User: A tryptophan sits amid the helices of this site on a Hyphomicrobiales monooxygenase, the target of a 69-residue minibinder.

Target: MIAEMVMFQLPAGMSRDDVLAAAYDTVPGWQANGDLLRKHYLLDEDNRTYGFYLWRSREAAERAHGSEFRQRVRERFGCEPSISYYDALLVLDNLNGEVSEDLGGPVSAP

Starting binder: NDEEERRRRRRRIIAEGKRLLRALRELRKAMRAGDPEARREYEETSRQAIDLFREGADDIEIIGEFNIF

This is the structural model for those sequences.
């Protein structure tokens, strides 16, 4: 399982509600990607947006965030997106009482 | 003309995708206002959008249009 952090700078005039509305517009497109396991949409105090993704593979992440994506971010927001990759070792989910090494894997043992 | 067919398919998916996303935005507003039927319509419209984007999943220009965040 591969973690990916994608960050880019949003205009200072975009409110939190504007960013949330834009995020909602991308939800069905990400739901259609069978290699994406989980995504967190994040916003910091300086209006940087972060997408934190859990992918089945690095190849799937790189297909989603290639040159076309980078070009679209430059055209729309005037910045180069920052992309970092991590080996995603473990997911602890206290809300559902789950601990998983691979969210996209076959069944965890009973 | 396979390239023309691909361009027509792309244009259709982008136009319909934008229409569905506008509809989803309005349904979210209706849900926040307490409309009891809006949740069912939202779920149905969301499924249509997911199916449409699965159809376009092999087209990087469609992905670039709808997956920027």
């Amino acid at each position: 399982m591969i973690a990916e952090m994608v960050m880019f700078q949003l205009p200072a005039g975009m409110s939190r509600d504007d960013v949330l509305a834009a995020a909602y517009d991308t939800v069905p497109g990400w739901q259609a990607n069978g290699d994406l396991l989980r995504k967190h949409y994040l916003l910091d105090e300086d209006n940087r947006t972060y997408g934190f993704y859990l992918w089945r593979s690095r190849e799937a992440a790189e297909r989603a965030h290639g040159s076309e994506f980078r070009q679209r971010v430059r055209e729309r927001f005037g910045c180069e997106p920052s992309i970092s990759y991590y080996d995603a070792l473990l997911v602890l989910d206290n809300l559902n009482g789950e601990v998983s090494e691979d969210l996209g894997g076959p069944v965890s043992a009973p | 003309n396979d390239e023309e067919e691909r361009r027509r398919r792309r244009r259709r998916i982008i136009a319909e995708g934008k229409r569905l996303l506008r509809a989803l935005r309005e349904l979210r507003k209706a849900m926040r206002a307490g409309d009891p039927e809006a949740r069912r319509e939202y779920e149905e419209t969301s499924r249509q959008a997911i199916d449409l984007f699965r159809e376009g999943a092999d087209d990087i220009e469609i992905i670039g249009e709808f997956n920027i965040f």

How does the binder meet that tryptophan?

Reply: Its closing loop reaches target W30 through N67 and F69, while its helices cover target P28 and R72. All structures and binding effects here are model predictions, not experimental findings.

User: The first round is F53A/R54L, in binder helix 2. F53 rests on target P28 and G29, and R54 on target A32. Is it an upgrade?

Reply: No, a predicted downgrade. L54 still reaches A32, but A53 only grazes the surface, probably leaving it poorly covered. The parent sequence stays.

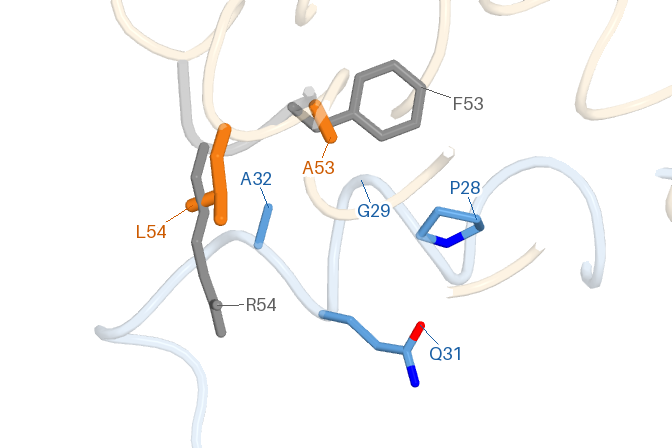
F53A/R54L beside target P28, G29 and A32, with old side chains gray, new ones orange and target residues blue. The close-ups each come from a single predicted structure, whose polar contacts are dashed; the discussion ignores those that don't recur across predictions.

User: Would Y42M/I50K/E65D make the binder better? Y42 grazes target Y24, I50 covers target P28, Q31 and A32, and E65 forms a salt bridge with target R72.

Reply: Probably not; it looks far worse. M42 has no steady contact, K50 keeps only Q31, and the shorter D65 loses the bridge. Binder N67 also loses its hydrogen bond to the target G29 backbone. Any of these could contribute.

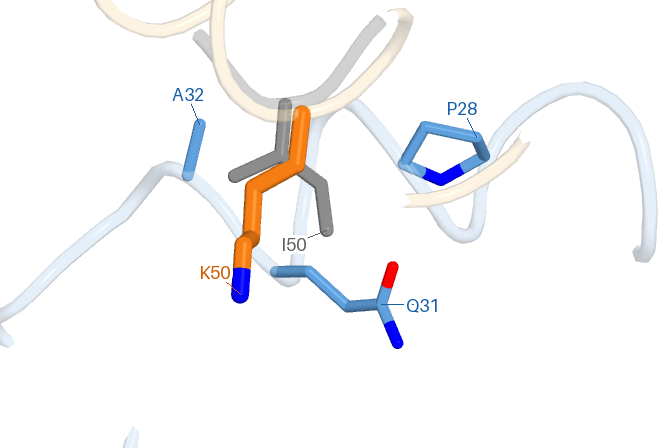
I50K near target P28, Q31 and A32.

User: Evaluate the effect of F66D/F69D on affinity. F66 brushes target D25 and T26, while F69 nestles among target F8, L10, A22, T26 and F77.

Reply: Predicted affinity falls sharply, and no reliable binding pose emerges. Burying a carboxylate in that largely nonpolar pocket would likely be costly.

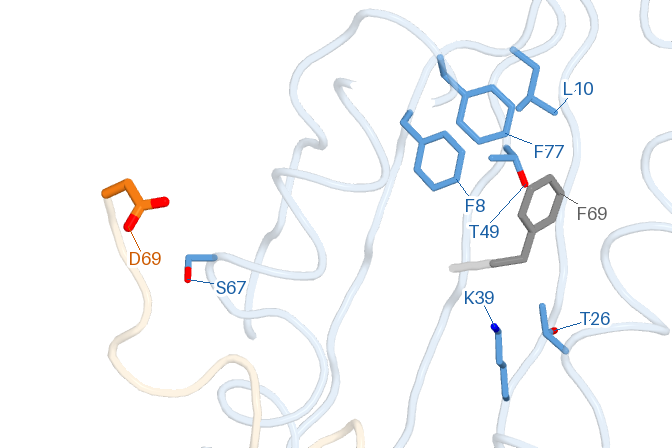
F69D laid onto the parent's pose, near target F8, L10, T26 and F77.

User: Is Y42F/F53Y/R54K an upgrade? The old residues lie by target Y24, P28/G29 and A32, respectively.

Reply: No, a large predicted downgrade. Y53 and K54 keep the same partners, F42 has no steady one, and binder N67 loses its G29 bond. These modest changes hardly explain so large a drop.

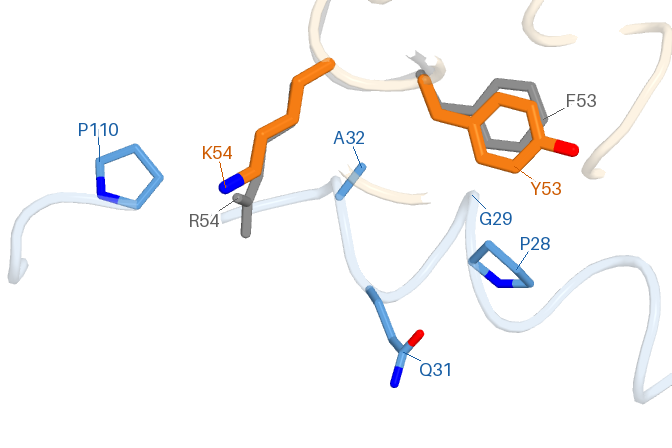
F53Y/R54K beside target P28, G29 and A32.

User: Would R25E/E65N/F69Y help? R25, in helix 1, pairs with target D25, E65 pairs with target R72, and F69 occupies the pocket.

Reply: Probably not; it looks much worse. Both salt bridges and binder N67's bond vanish, and E25 may repel D25. Y69 shifts toward target A23 and Y41, perhaps because its hydroxyl fits poorly.

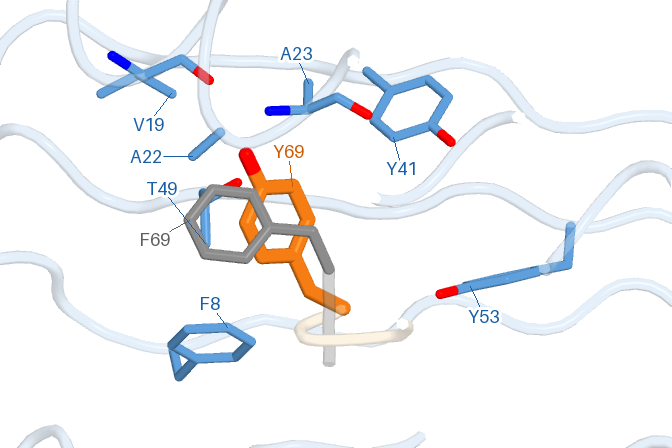
F69Y among target F8, A23, Y41 and Y53.

User: What does I60P/G64S, in helix 3, do to affinity? I60 touches target E68, and G64 skims target R72.

Reply: Predicted affinity increases, and this becomes the parent sequence. P60 keeps E68, S64 lies against E68 and R72, and binder F69 gains a backbone hydrogen bond to target T26. Serine may fill a gap while proline stiffens the chain, but their contributions cannot be separated.

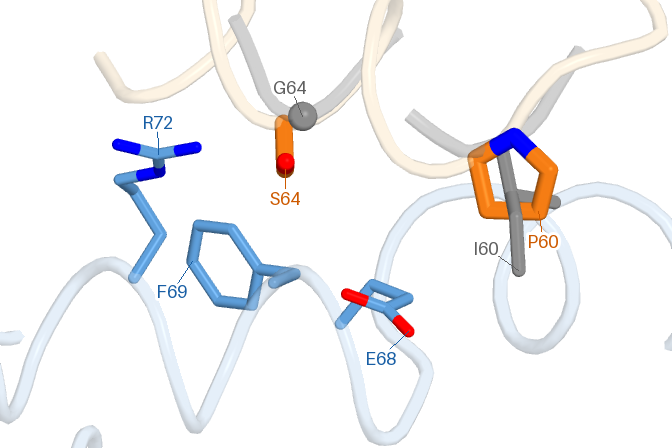
I60P/G64S near target E68, F69 and R72.

User: Is L21A/A49V/F69R an upgrade? L21 covers target D25 and P28, A49 also meets P28, and F69 sits in the pocket.

Reply: No, a steep predicted downgrade, with no dependable pose. Charge in the pocket is again a suspect, though the replacements around P28 could also spoil the fit.

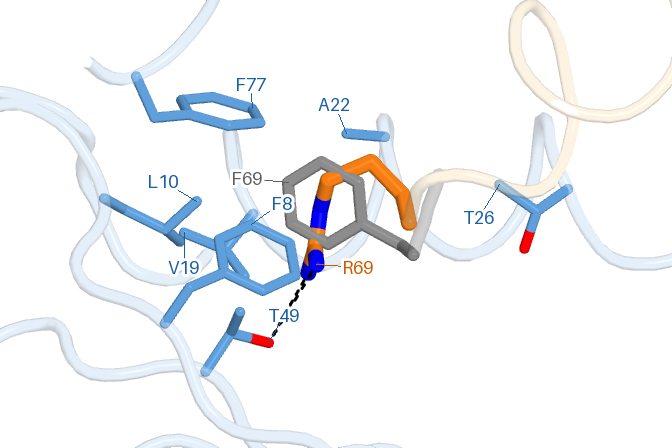
F69R near target F8, L10, A22 and F77.

User: Would L24V/R28K/E61A improve things? L24 skims target P28, R28 leans on target Y24, and E61 has no lasting contact.

Reply: Probably not; it looks far worse. V24 loses touch, K28 retains Y24, and A61 makes a backbone bond to target E68. Binder N67 loses its G29 bond and binder F69 its packing against target T26, suggesting that the loop sits differently.

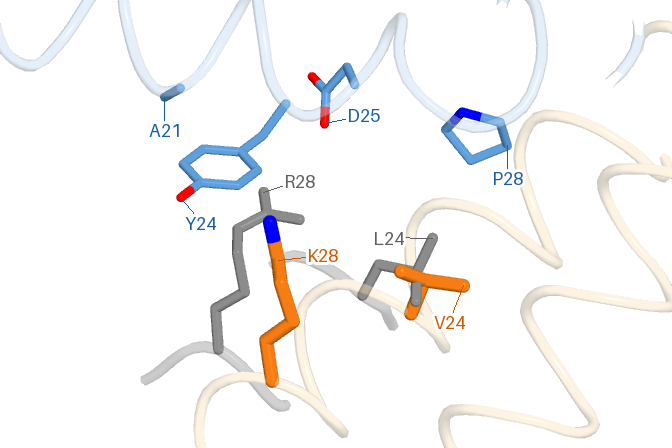
L24V/R28K beside target Y24, D25 and P28.

User: Evaluate I50V/E65Y/F69L. I50 covers target P28, Q31 and A32, E65 now bridges target R72 and R76, and F69 fills the pocket.

Reply: Predicted affinity increases, making this the parent sequence. V50 keeps the same partners, Y65 lies against R72, and binder E61 takes up a salt bridge to that arginine. L69 fits against target F8, A22, A23 and T49, retaining backbone bonds to target T26, W30 and K39. The pocket seems not to require a ring, though no single replacement can take the credit.

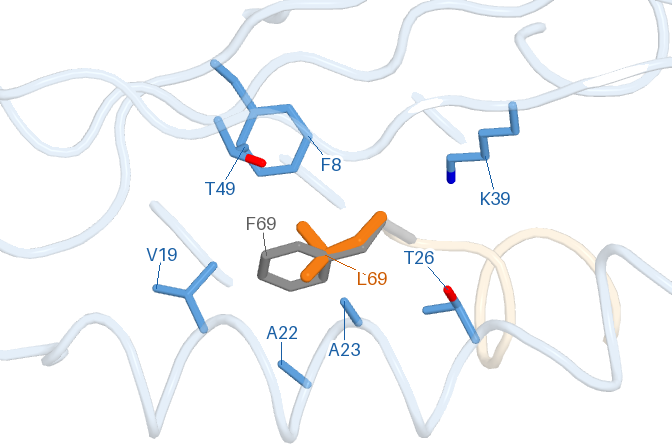
F69L among target F8, A22, A23 and T49.

User: Is N67D/L69V an upgrade? N67 touches target G29 and W30 and bonds to the G29 backbone; L69 is in the pocket.

Reply: No, a predicted downgrade. D67 keeps the packing but loses the bond, plausibly because aspartate lacks asparagine's donor group. V69 rests only on target T26 and seems too short for the pocket.

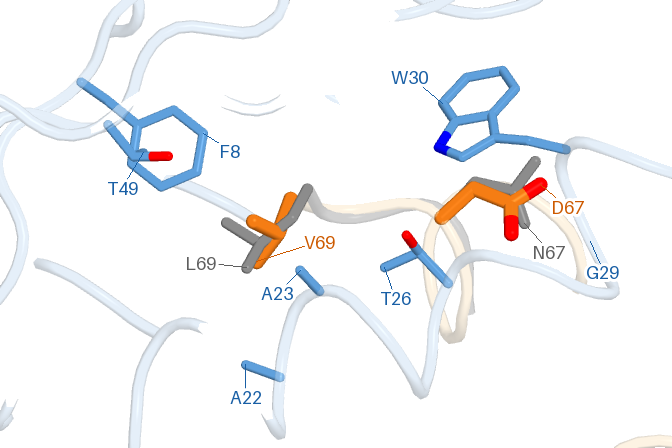
N67D/L69V near target F8, T26, G29 and W30.

User: Would L24A/Y42T/F66W make it better? The old residues only brush target P28, Y24 and D25/T26, respectively.

Reply: Probably not; it looks much worse. A24 and T42 have no steady contacts, and W66 just grazes T26. The interface offers little explanation; the binder's own packing may suffer.

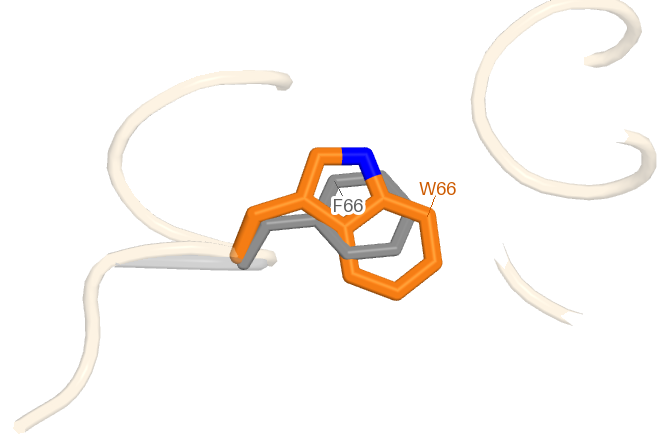
F66W, with no target residue close enough to be drawn.

User: How does R25T/F53I/S64R affect affinity? R25 pairs with target D25, F53 covers target P28 and G29, and S64 meets target E68 and F69.

Reply: Predicted affinity drops steeply. I53 keeps its partners and R64 gains a salt bridge to E68, but T25 loses the D25 bridge. Binder E61 and Y65 also lose their bonds to target R72 and R76, perhaps displaced by the bulky R64.

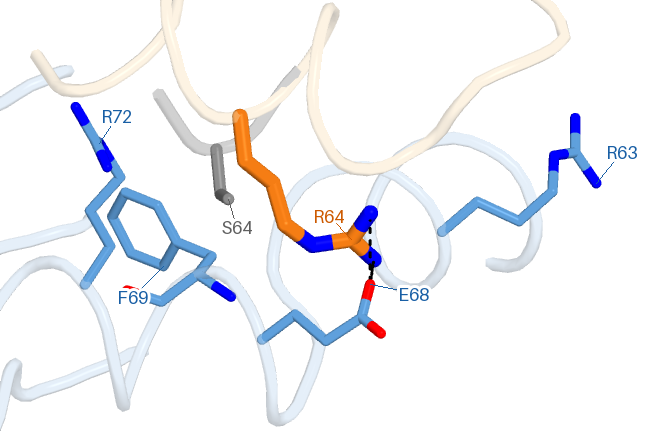
S64R near target E68, F69 and R72.

User: Is K18R/V50I an upgrade? K18 has no stable target contact, and V50 covers target P28, Q31 and A32.

Reply: No, more of a predicted sidegrade, so the parent sequence stays. R18 also lacks a partner, and I50 touches the same three residues. Either branched nonpolar side chain appears to suit this patch.

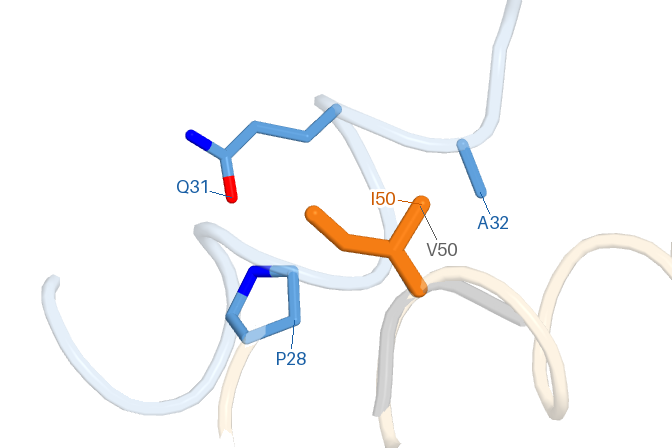
V50I against target P28, Q31 and A32.

User: Would R28P/F53Q help? R28 leans on target Y24, and F53 on target P28 and G29.

Reply: Probably not; it looks worse. The new proline loses Y24 and may distort helix 1, while Q53 keeps only G29. The loop's hydrogen bonds to target G29 and T26 also disappear.

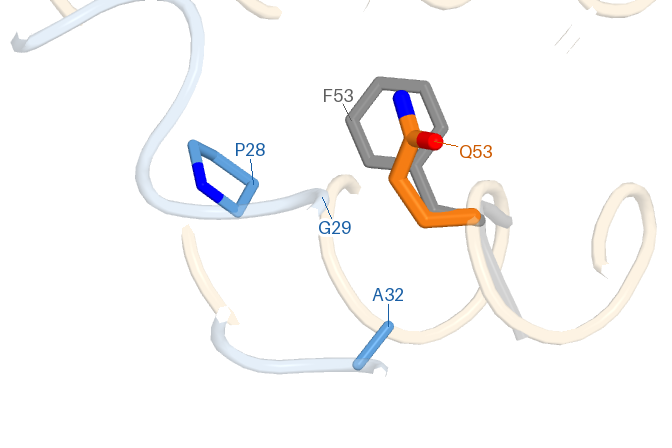
F53Q beside target P28, G29 and A32.

User: Evaluate R54P/P60D. R54 touches target A32, and P60 touches target E68.

Reply: Predicted affinity decreases greatly. P54 loses its contact and may disrupt helix 2. D60 brings a negative charge against E68, likely a poor match, and binder E61 lets go of target R72.

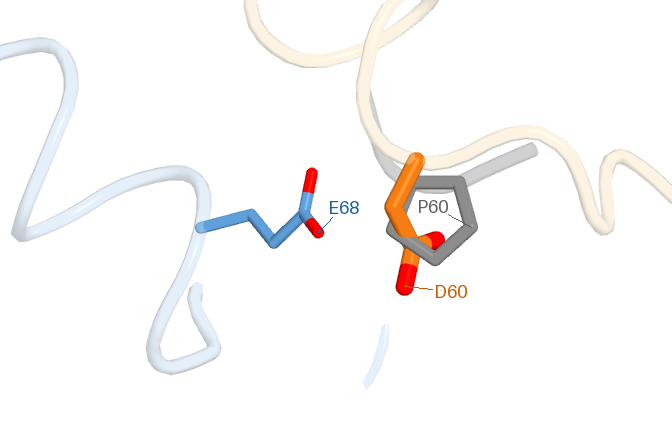
P60D beside target E68.

User: Is R28W/F53H/I68F an upgrade? R28 meets target Y24, F53 covers target P28 and G29, and I68 lies against target F69, R72 and V73.

Reply: No, a predicted downgrade. W28 only skims Y24, and H53 keeps its partners with a more polar ring. Binder F68 turns toward target A22, T26, R76 and F77, perhaps too bulky for isoleucine's spot.

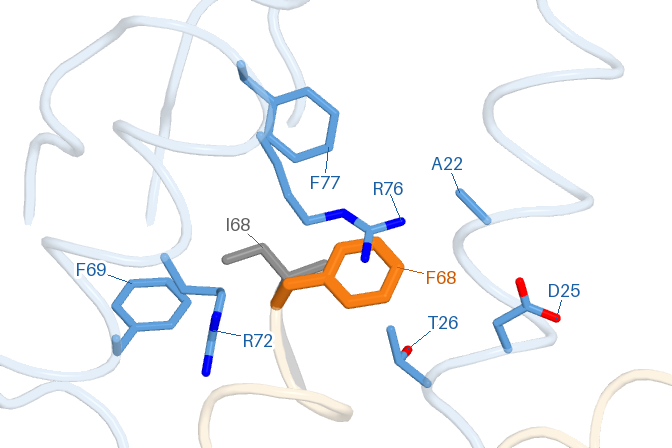
I68F among target A22, T26, R76 and F77.

User: Which design comes out best, and what does this target want?

Reply: The best carries I50V/I60P/G64S/E65Y/F69L and is predicted to outperform the start, with a confidently modelled interface.

Final binder: NDEEERRRRRRRIIAEGKRLLRALRELRKAMRAGDPEARREYEETSRQAVDLFREGADDPEIISYFNIL

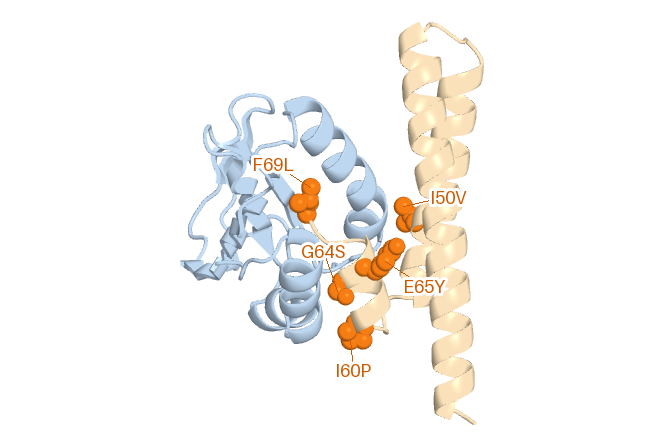
The final complex, with the target pale blue, the binder pale orange and side chains changed from the start as orange spheres.

Replacements come in groups, so preferences at single positions remain inferences. In the loop, the predictions favor leucine or phenylalanine at binder 69, filling the pocket while its backbone bonds to target W30 and K39. Asparagine at 67 bonds to target G29, and isoleucine at 68 lies against target V73.

Around target P28, they favor nonpolar cover from binder L21, A49, F53 and valine or isoleucine at 50, with R25 pairing with target D25. Around target E68 and R72, they favor binder P60, E61, S64 and Y65.

They disfavor charge in the pocket or at binder 50, acids facing target D25 or E68, and proline at binder 28 or 54. Even binder positions 24, 42 and 66, which hardly meet the target, look risky to change.